The target is a YCII-related domain-containing protein: MSTSAPQTPTKLIVLAAFVRDEEGELRPAFEPQECQSEIQAKHRAMLMASGGAYAGVLSWWREADLINGEFGEPVEIYRWGEVPEME

The starting binder is a nanobody, numbered sequentially along its chain: EVQLVESGGGVVQPGGSLRLSCAASGFNAGTYAIYWYRQAAGIERELIASIRTSDSRKYVDSVKGRFTISRDNSENTMYLQMNSLRAEDTGLYYCATIEVVFLPPELVWGQGTLVTVSS

In silico complex, binder last:
Amino acid sequence: MSTSAPQTPTKLIVLAAFVRDEEGELRPAFEPQECQSEIQAKHRAMLMASGGAYAGVLSWWREADLINGEFGEPVEIYRWGEVPEME
Amino acid sequence: EVQLVESGGGVVQPGGSLRLSCAASGFNAGTYAIYWYRQAAGIERELIASIRTSDSRKYVDSVKGRFTISRDNSENTMYLQMNSLRAEDTGLYYCATIEVVFLPPELVWGQGTLVTVSS
Repeated sequence: MSTSAPQTPTKLIVLAAFVRDEEGELRPAFEPQECQSEIQAKHRAMLMASGGAYAGVLSWWREADLINGEFGEPVEIYRWGEVPEME
Repeated sequence: EVQLVESGGGVVQPGGSLRLSCAASGFNAGTYAIYWYRQAAGIERELIASIRTSDSRKYVDSVKGRFTISRDNSENTMYLQMNSLRAEDTGLYYCATIEVVFLPPELVWGQGTLVTVSS
């Protein structure tokens, strides 16, 4: 079944963009956003990177265990410019 | 900081209805998926409903047709409408979301609201 009950592991897909503040610190430009698919996330990230508004753009996914609140290691979808290190 | 506060729980007879609310602060409710869980005494917490940023909704079989998850982004509030309540629906109901920043993602919960279905 391609869609599952709410209790199955799910993929958390995130798109983020970053700017430098007045002190030179790299900060999120907005709250990171959940995307519906990797293709959508990559397309949006590429548009953001080409637009000139951000110092960096990053998109990734992680497996999510919503029962236990546990998340897997990040898998990069797209990276451009200055982005923070992921844990 | 992301914060969620549930309300609307209470005592209701079998067959009755309740609407639970989940007030969000520190984030825009439209930005993340929202989840409802319940936990009866001595039992593992159960994820029962979700609503995605696309408004796609999913439910476990035991509540399908009886419960409806929704949200009002203008009030930054999410809801769980519970109809045709049964004794086995008794428990603490939590809303949750995923907080995502530089740090690893974290599942964020409210404190819960108690629903008691009894005659």

All structures and binding outcomes here are computed predictions, not measurements.

## Candidate 1

Is I98A/F102S bad news for binding?

Yes, predicted binding suffers, and the starting design remains the running best. In the binder's CDR3, I98 rests against target L12, L66 and F71, while F102 lies against target F18, P28 and P84. The variant cannot be placed reliably on the target. Shrinking both side chains probably costs hydrophobic contact, though the loss cannot be assigned to either change alone.

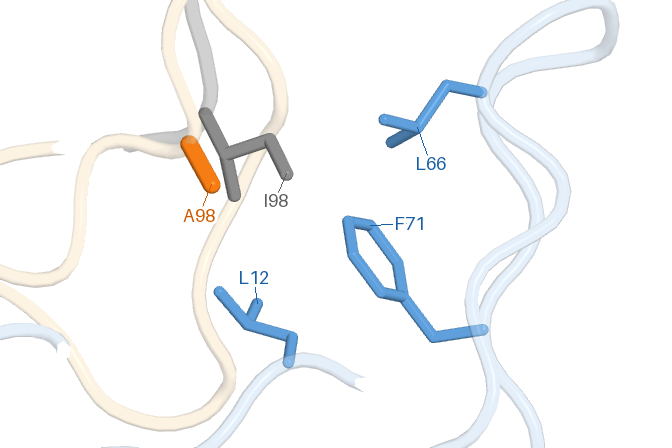
I98A, with the old side chain in gray, the new one in orange, and target L12, L66 and F71 in blue. Here and below, any dashes link polar atoms that lie close in one sampled model; the discussion ignores those that don't recur across predictions.

## Candidate 2

Does P105Q/E106M affect how the nanobody binds?

It seems to: modelled binding weakens, so neither change is kept. CDR3 residue P105 nestles among target L12, W60, R62 and F71, whereas its neighbor E106 only grazes F71. No dependable binding geometry emerges afterward. Replacing a compact, rigid ring with flexible, polar glutamine is a plausible cause, but the methionine may contribute.

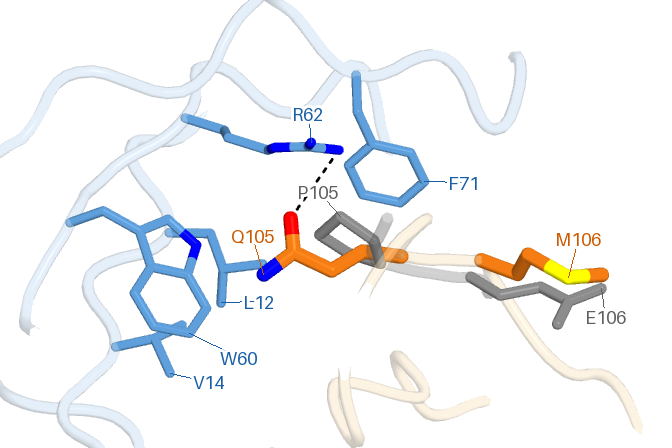
P105Q/E106M with target L12, V14, W60, R62 and F71.

## Candidate 3

Is G26K/R52Y neutral as far as binding goes?

No, it is predicted to be detrimental and is dropped. R52 in CDR2 forms a salt bridge with target E34, while G26 in CDR1 hardly reaches target E31. Tyrosine cannot supply arginine's positive charge, which may explain the decline. However, the variant's placement is uncertain, and a lysine in place of glycine could also disturb CDR1.

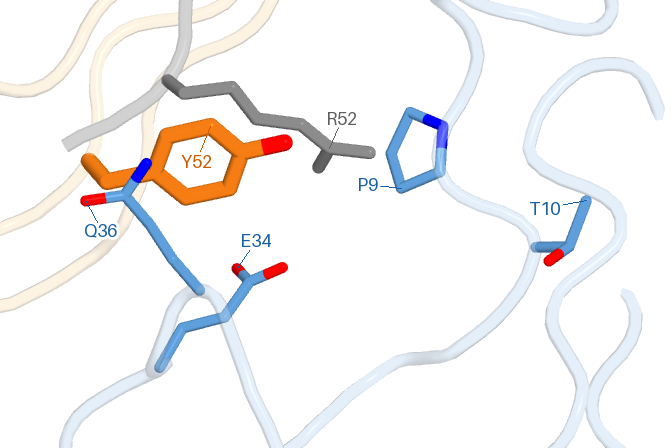
R52Y with target P9, T10, E34 and Q36.

## Candidate 4

Is K58H/F102L likely to make the binder stickier?

No, binding is expected to stay about the same, and the starting design stands. Binder K58 in CDR2 leans on target P6, and binder F102 on target F18, P28 and P84. Neither replacement holds a steady contact. In CDR1, T31 gains a hydrogen bond to target E31, while Y32 and A33 lose theirs to target P32 and E34. The tie suggests that the phenylalanine's contacts are dispensable.

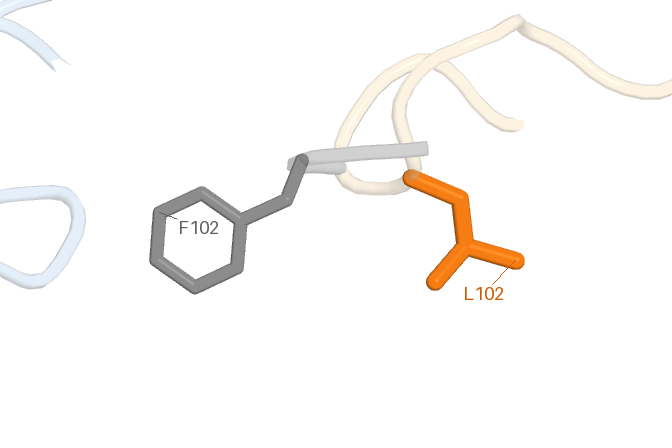
F102L, with the old binder laid onto the new pose and no target residue near enough to draw.

## Candidate 5

Is G26R/S50V predicted to improve on the running best?

No, it comes out roughly equal and is not carried forward. Binder G26 and CDR2 residue S50 only brush target E31 and P6, respectively, and their replacements find no lasting partner. The CDR1 hydrogen bonds rearrange as in candidate 4. Both changed positions appear peripheral to the interface.

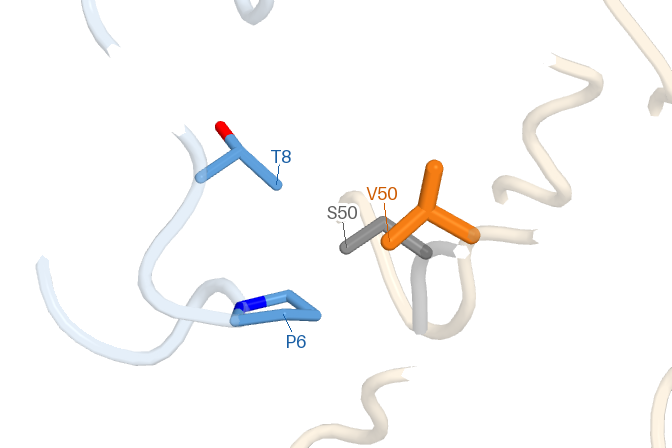
S50V with target P6 and T8.

## Candidate 6

Does Y32F spell trouble for binding?

No, predicted binding rises, and this variant becomes the running best. Y32 in CDR1 hydrogen-bonds to the backbone of target P32. Phenylalanine gives up that bond and settles against target L12, V14, P32, Q33 and E34. The likely explanation is that, without the hydroxyl, the ring fits better against the nonpolar side chains there, and this packing is worth more than the hydrogen bond.

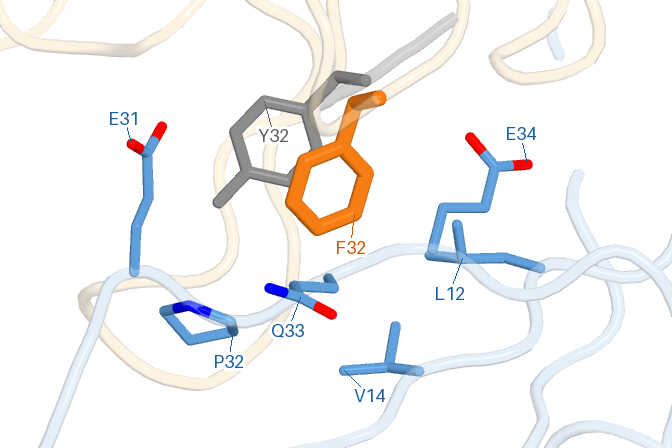
Y32F with target L12, V14 and E31 through E34.

## Candidate 7

Does N28T make a difference to binding?

It doesn't appear to in the prediction, so the Y32F design stays ahead. CDR1 residue N28 makes a backbone hydrogen bond to target E31. Threonine preserves it and adds further hydrogen bonding to E31, while binder V60 picks up contact with target P6. These additions bring no clear benefit, perhaps because water already satisfies the polar groups about as well.

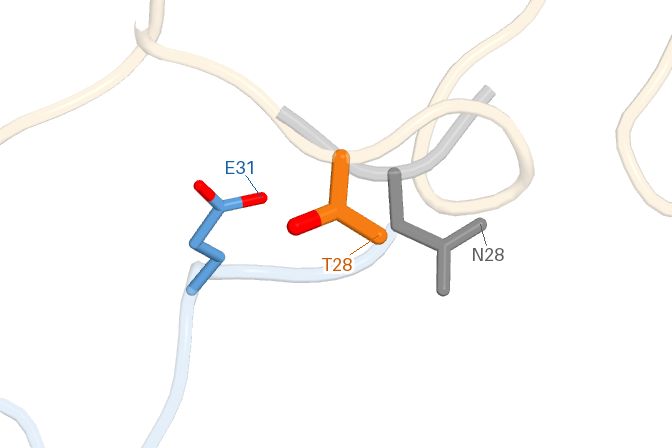
N28T with target E31.

## Candidate 8

Is F32H/L107K a neutral pair of changes?

No, it is predicted to be severely detrimental and is discarded. Binder F32 occupies the patch around target L12, V14 and P32, and L107 in CDR3 covers target G69. The variant has no trustworthy bound arrangement. Polar histidine and charged lysine are both costlier to bury than the residues they replace, so either or both could be responsible.

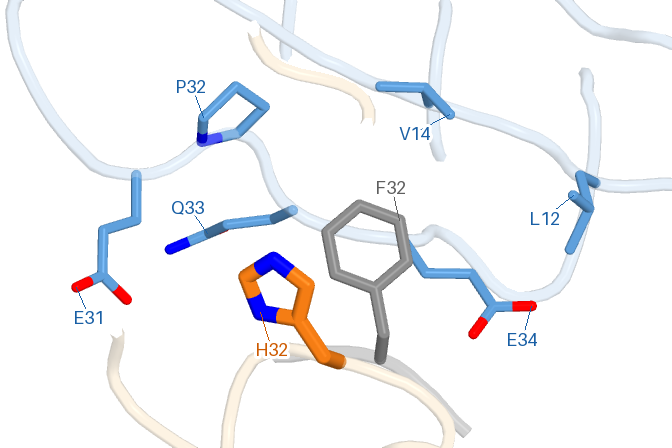
F32H with target L12, V14 and E31 through E34.

## Candidate 9

Should Y59T make the binder grip more tightly?

No, computed binding is essentially unchanged, and the running best keeps Y59. This CDR2 tyrosine merely skims target P6, and threonine makes no consistent contact. The large ring evidently has little to do at the interface.

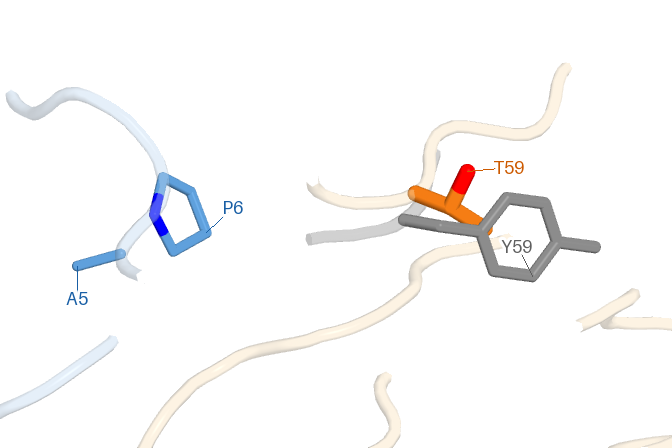
Y59T with target A5 and P6.

## Candidate 10

Would I98L be an improvement on the running best?

No, it is a predicted step backward, so I98 stays. The binder's isoleucine fits against target L12, L66 and F71, but with leucine the complex is poorly defined. The two side chains match in size and are similarly hydrophobic, which points to shape: isoleucine branches closer to the backbone and may suit this site or the loop's conformation better.

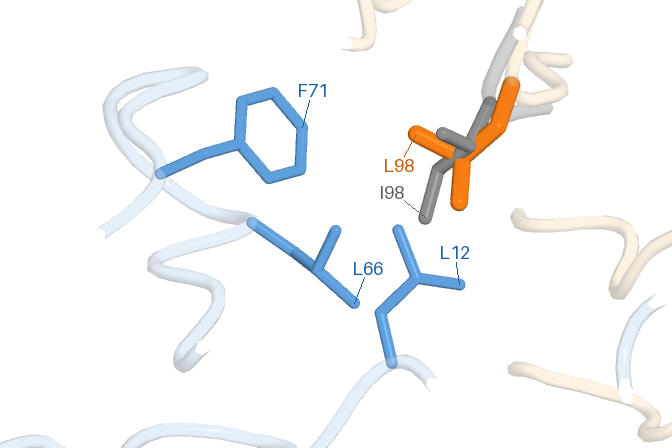
I98L with target L12, L66 and F71.

## Candidate 11

Is F32R/I98L bad news for the interaction?

Yes, modelled binding suffers, and the pair is set aside. Binder L98 here retains the contacts with target L12, L66 and F71, so leucine can reach that patch. Binder R32, however, abandons the phenylalanine's packing and only grazes target E31. Its neighbors T31 and A33 lose their backbone hydrogen bonds to target E34. Arginine probably unsettles CDR1, but I98L is unfavorable by itself, so arginine's share is unclear.

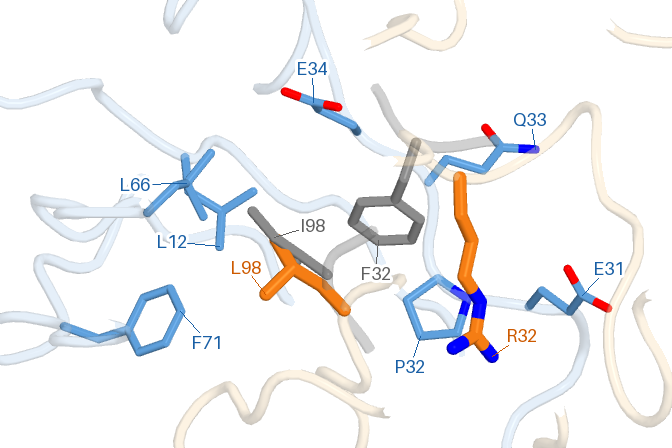
F32R/I98L with target L12, E31 through E34, L66 and F71.

## Candidate 12

Does I98F alter binding?

It seems to: predicted binding weakens, and isoleucine is retained. Its fit against target L12, L66 and F71 gives way to an uncertain placement of the binder. A broad aromatic ring may be too bulky here. Together with I98L, this suggests that hydrophobicity alone is not enough at binder position 98.

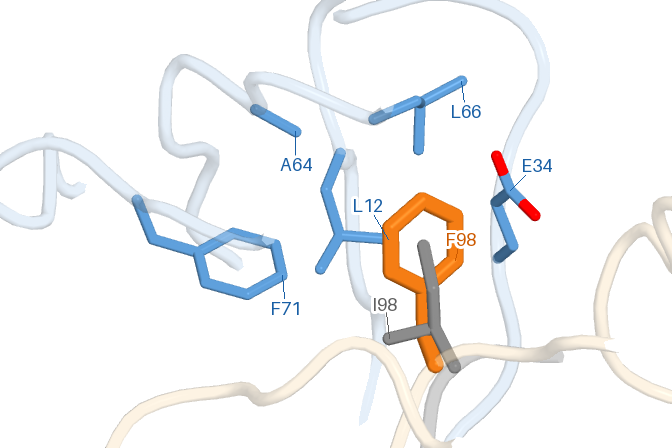
I98F with target L12, E34, A64, L66 and F71.

## Candidate 13

Is P105E neutral for binding?

No, the computed effect is detrimental, and P105 stays. The binder's proline sits against target L12, W60, R62 and F71, whereas the glutamate variant yields no reliable complex. Although target R62 offers an opposite charge, the rest of the site is largely nonpolar. As with the glutamine in candidate 2, lost ring packing or loop rigidity is a reasonable explanation.

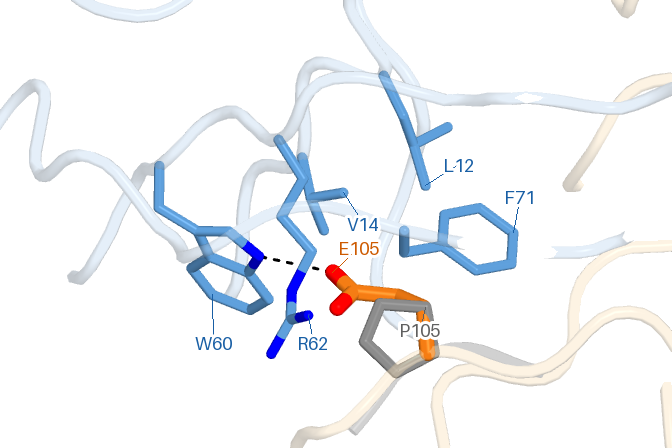
P105E with target L12, V14, W60, R62 and F71.

## Candidate 14

Is F32Y/L107N likely to give a stickier binder?

No, it is expected to be far less sticky and is not kept. Binder F32 lies on the patch around target L12 and V14, and binder L107 on target G69. The new contacts cannot be read with confidence. Restoring tyrosine simply undoes candidate 6, so the larger drop suggests an added cost from L107N, perhaps because polar asparagine covers the target's glycine poorly.

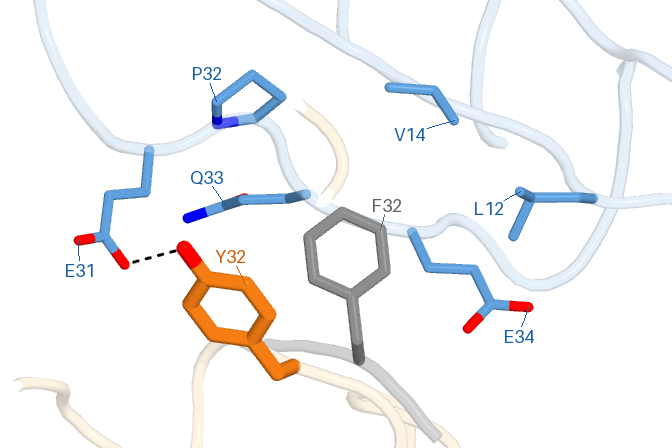
F32Y with target L12, V14 and E31 through E34.

## Candidate 15

Does F32Y/E106P improve on the running best?

No, it is a large predicted step backward, and both changes are dropped. The favorable binder F32 is again removed, and the variant finds no convincing position on the target. Binder E106 makes only glancing contact with target F71, so its contacts do not explain the size of the fall. A further proline after binder P104 and P105 may force CDR3 into an unsuitable shape.

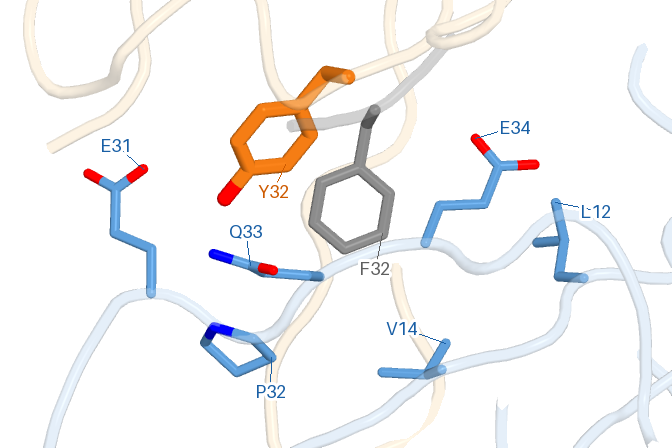
F32Y beside target L12, V14 and E31 through E34.

## Candidate 16

Does N28T/L103Q hurt binding?

No, predicted binding rises, and both changes join Y32F in the running best. Binder T28 again keeps the backbone hydrogen bond to target E31 and supplements it. In CDR3, L103 rests on target M86, while Q103 has no stable partner. Since N28T alone is neutral, the gain points to L103Q, by itself or together with T28. The contacts do not show why.

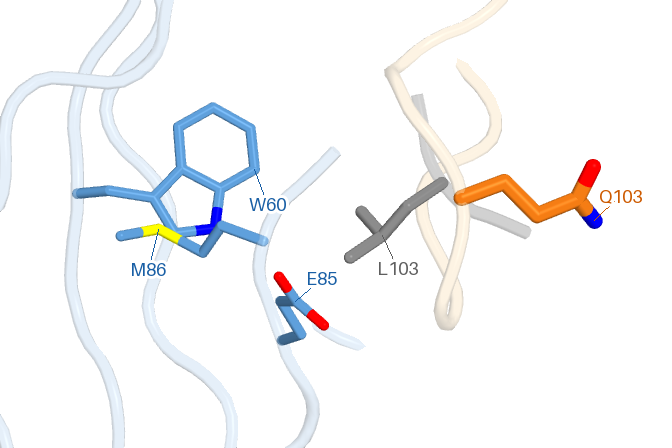
L103Q with target W60, E85 and M86.

## Candidate 17

Does Y35R/L107N affect the binder's hold on the target?

It seems to: modelled binding weakens sharply, and the running best is unchanged. Y35 in CDR1 lies against target L66, and in this background binder L107 touches both target L66 and G69. The variant's binding mode is unresolved. Charged and polar replacements probably make poor neighbors for the target's leucine. L107N also features in candidate 14, but Y35R may share the responsibility here.

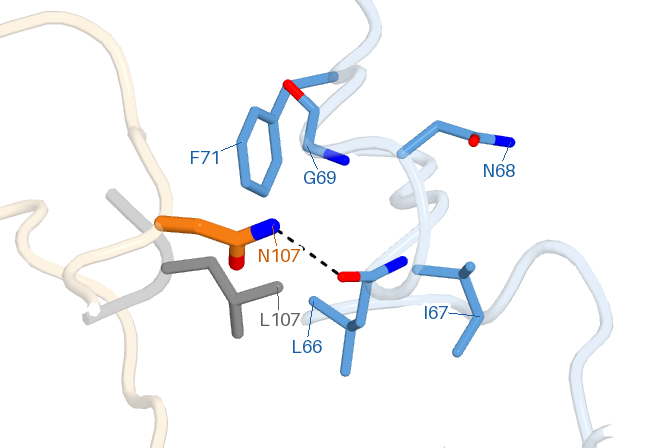
L107N with target L66, I67, N68, G69 and F71.

## Candidate 18

Is F102H/P104H neutral as far as binding goes?

No, it is predicted to be strongly beneficial and becomes the running best. Binder F102 contacts target F18, R27, P28 and P84, whereas H102 holds no steady contact. Binder P104 rests on target E87, and H104 only brushes target R62 and E87. Binder L107 also loses touch with target L66.

Between the histidines, however, binder Q103 now lies against target L58 and W60 and hydrogen-bonds to W60. The benefit may therefore be indirect, with a reshaped CDR3 bringing the glutamine into place. Neither histidine can be credited separately.

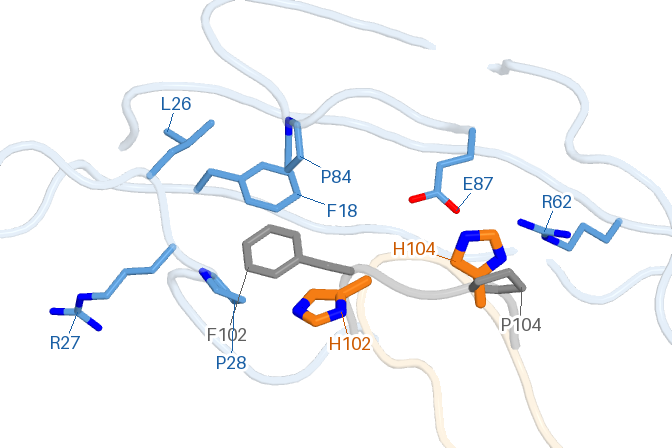
F102H/P104H with target F18, R27, P28, R62, P84 and E87.

## What the target wants

The best design overall carries N28T/Y32F/F102H/L103Q/P104H and is predicted to bind far better than the start, with a confidently modelled interface.

Its sequence is: EVQLVESGGGVVQPGGSLRLSCAASGFTAGTFAIYWYRQAAGIERELIASIRTSDSRKYVDSVKGRFTISRDNSENTMYLQMNSLRAEDTGLYYCATIEVVHQHPELVWGQGTLVTVSS

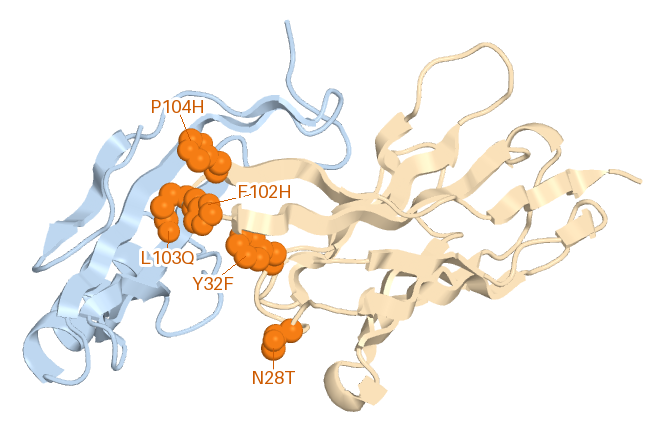
The whole final complex, with the target in pale blue, the binder in pale orange and side chains that differ from the start as orange spheres.

The predictions favor closely fitted nonpolar side chains over target L12, V14, W60, L66 and F71. On the binder, that means phenylalanine at 32, isoleucine at 98 and proline at 105, each supported by a single-change comparison. Binder Y35 on target L66 and binder L107 on target G69 also look worth keeping, though that evidence comes from paired changes.

Around this core, the favored design makes polar contacts. Binder T28 hydrogen-bonds to target E31, the backbones of binder T31 and A33 engage target E34, and framework Y37 bonds to the backbone of target L66. Binder R52, initially paired with target E34, now joins binder T53 in bonding to target Q36. In CDR3, the predictions favor Q103 flanked by histidines, where it hydrogen-bonds to target W60 and makes a backbone hydrogen bond with target R62.

They disfavor polar or charged replacements in the core, differently shaped hydrophobic residues at binder position 98, and probably proline at 106. The changes tried at binder positions 26, 50, 58 and 59 bring no predicted gain, and a large hydrophobic residue at 102 appears unnecessary.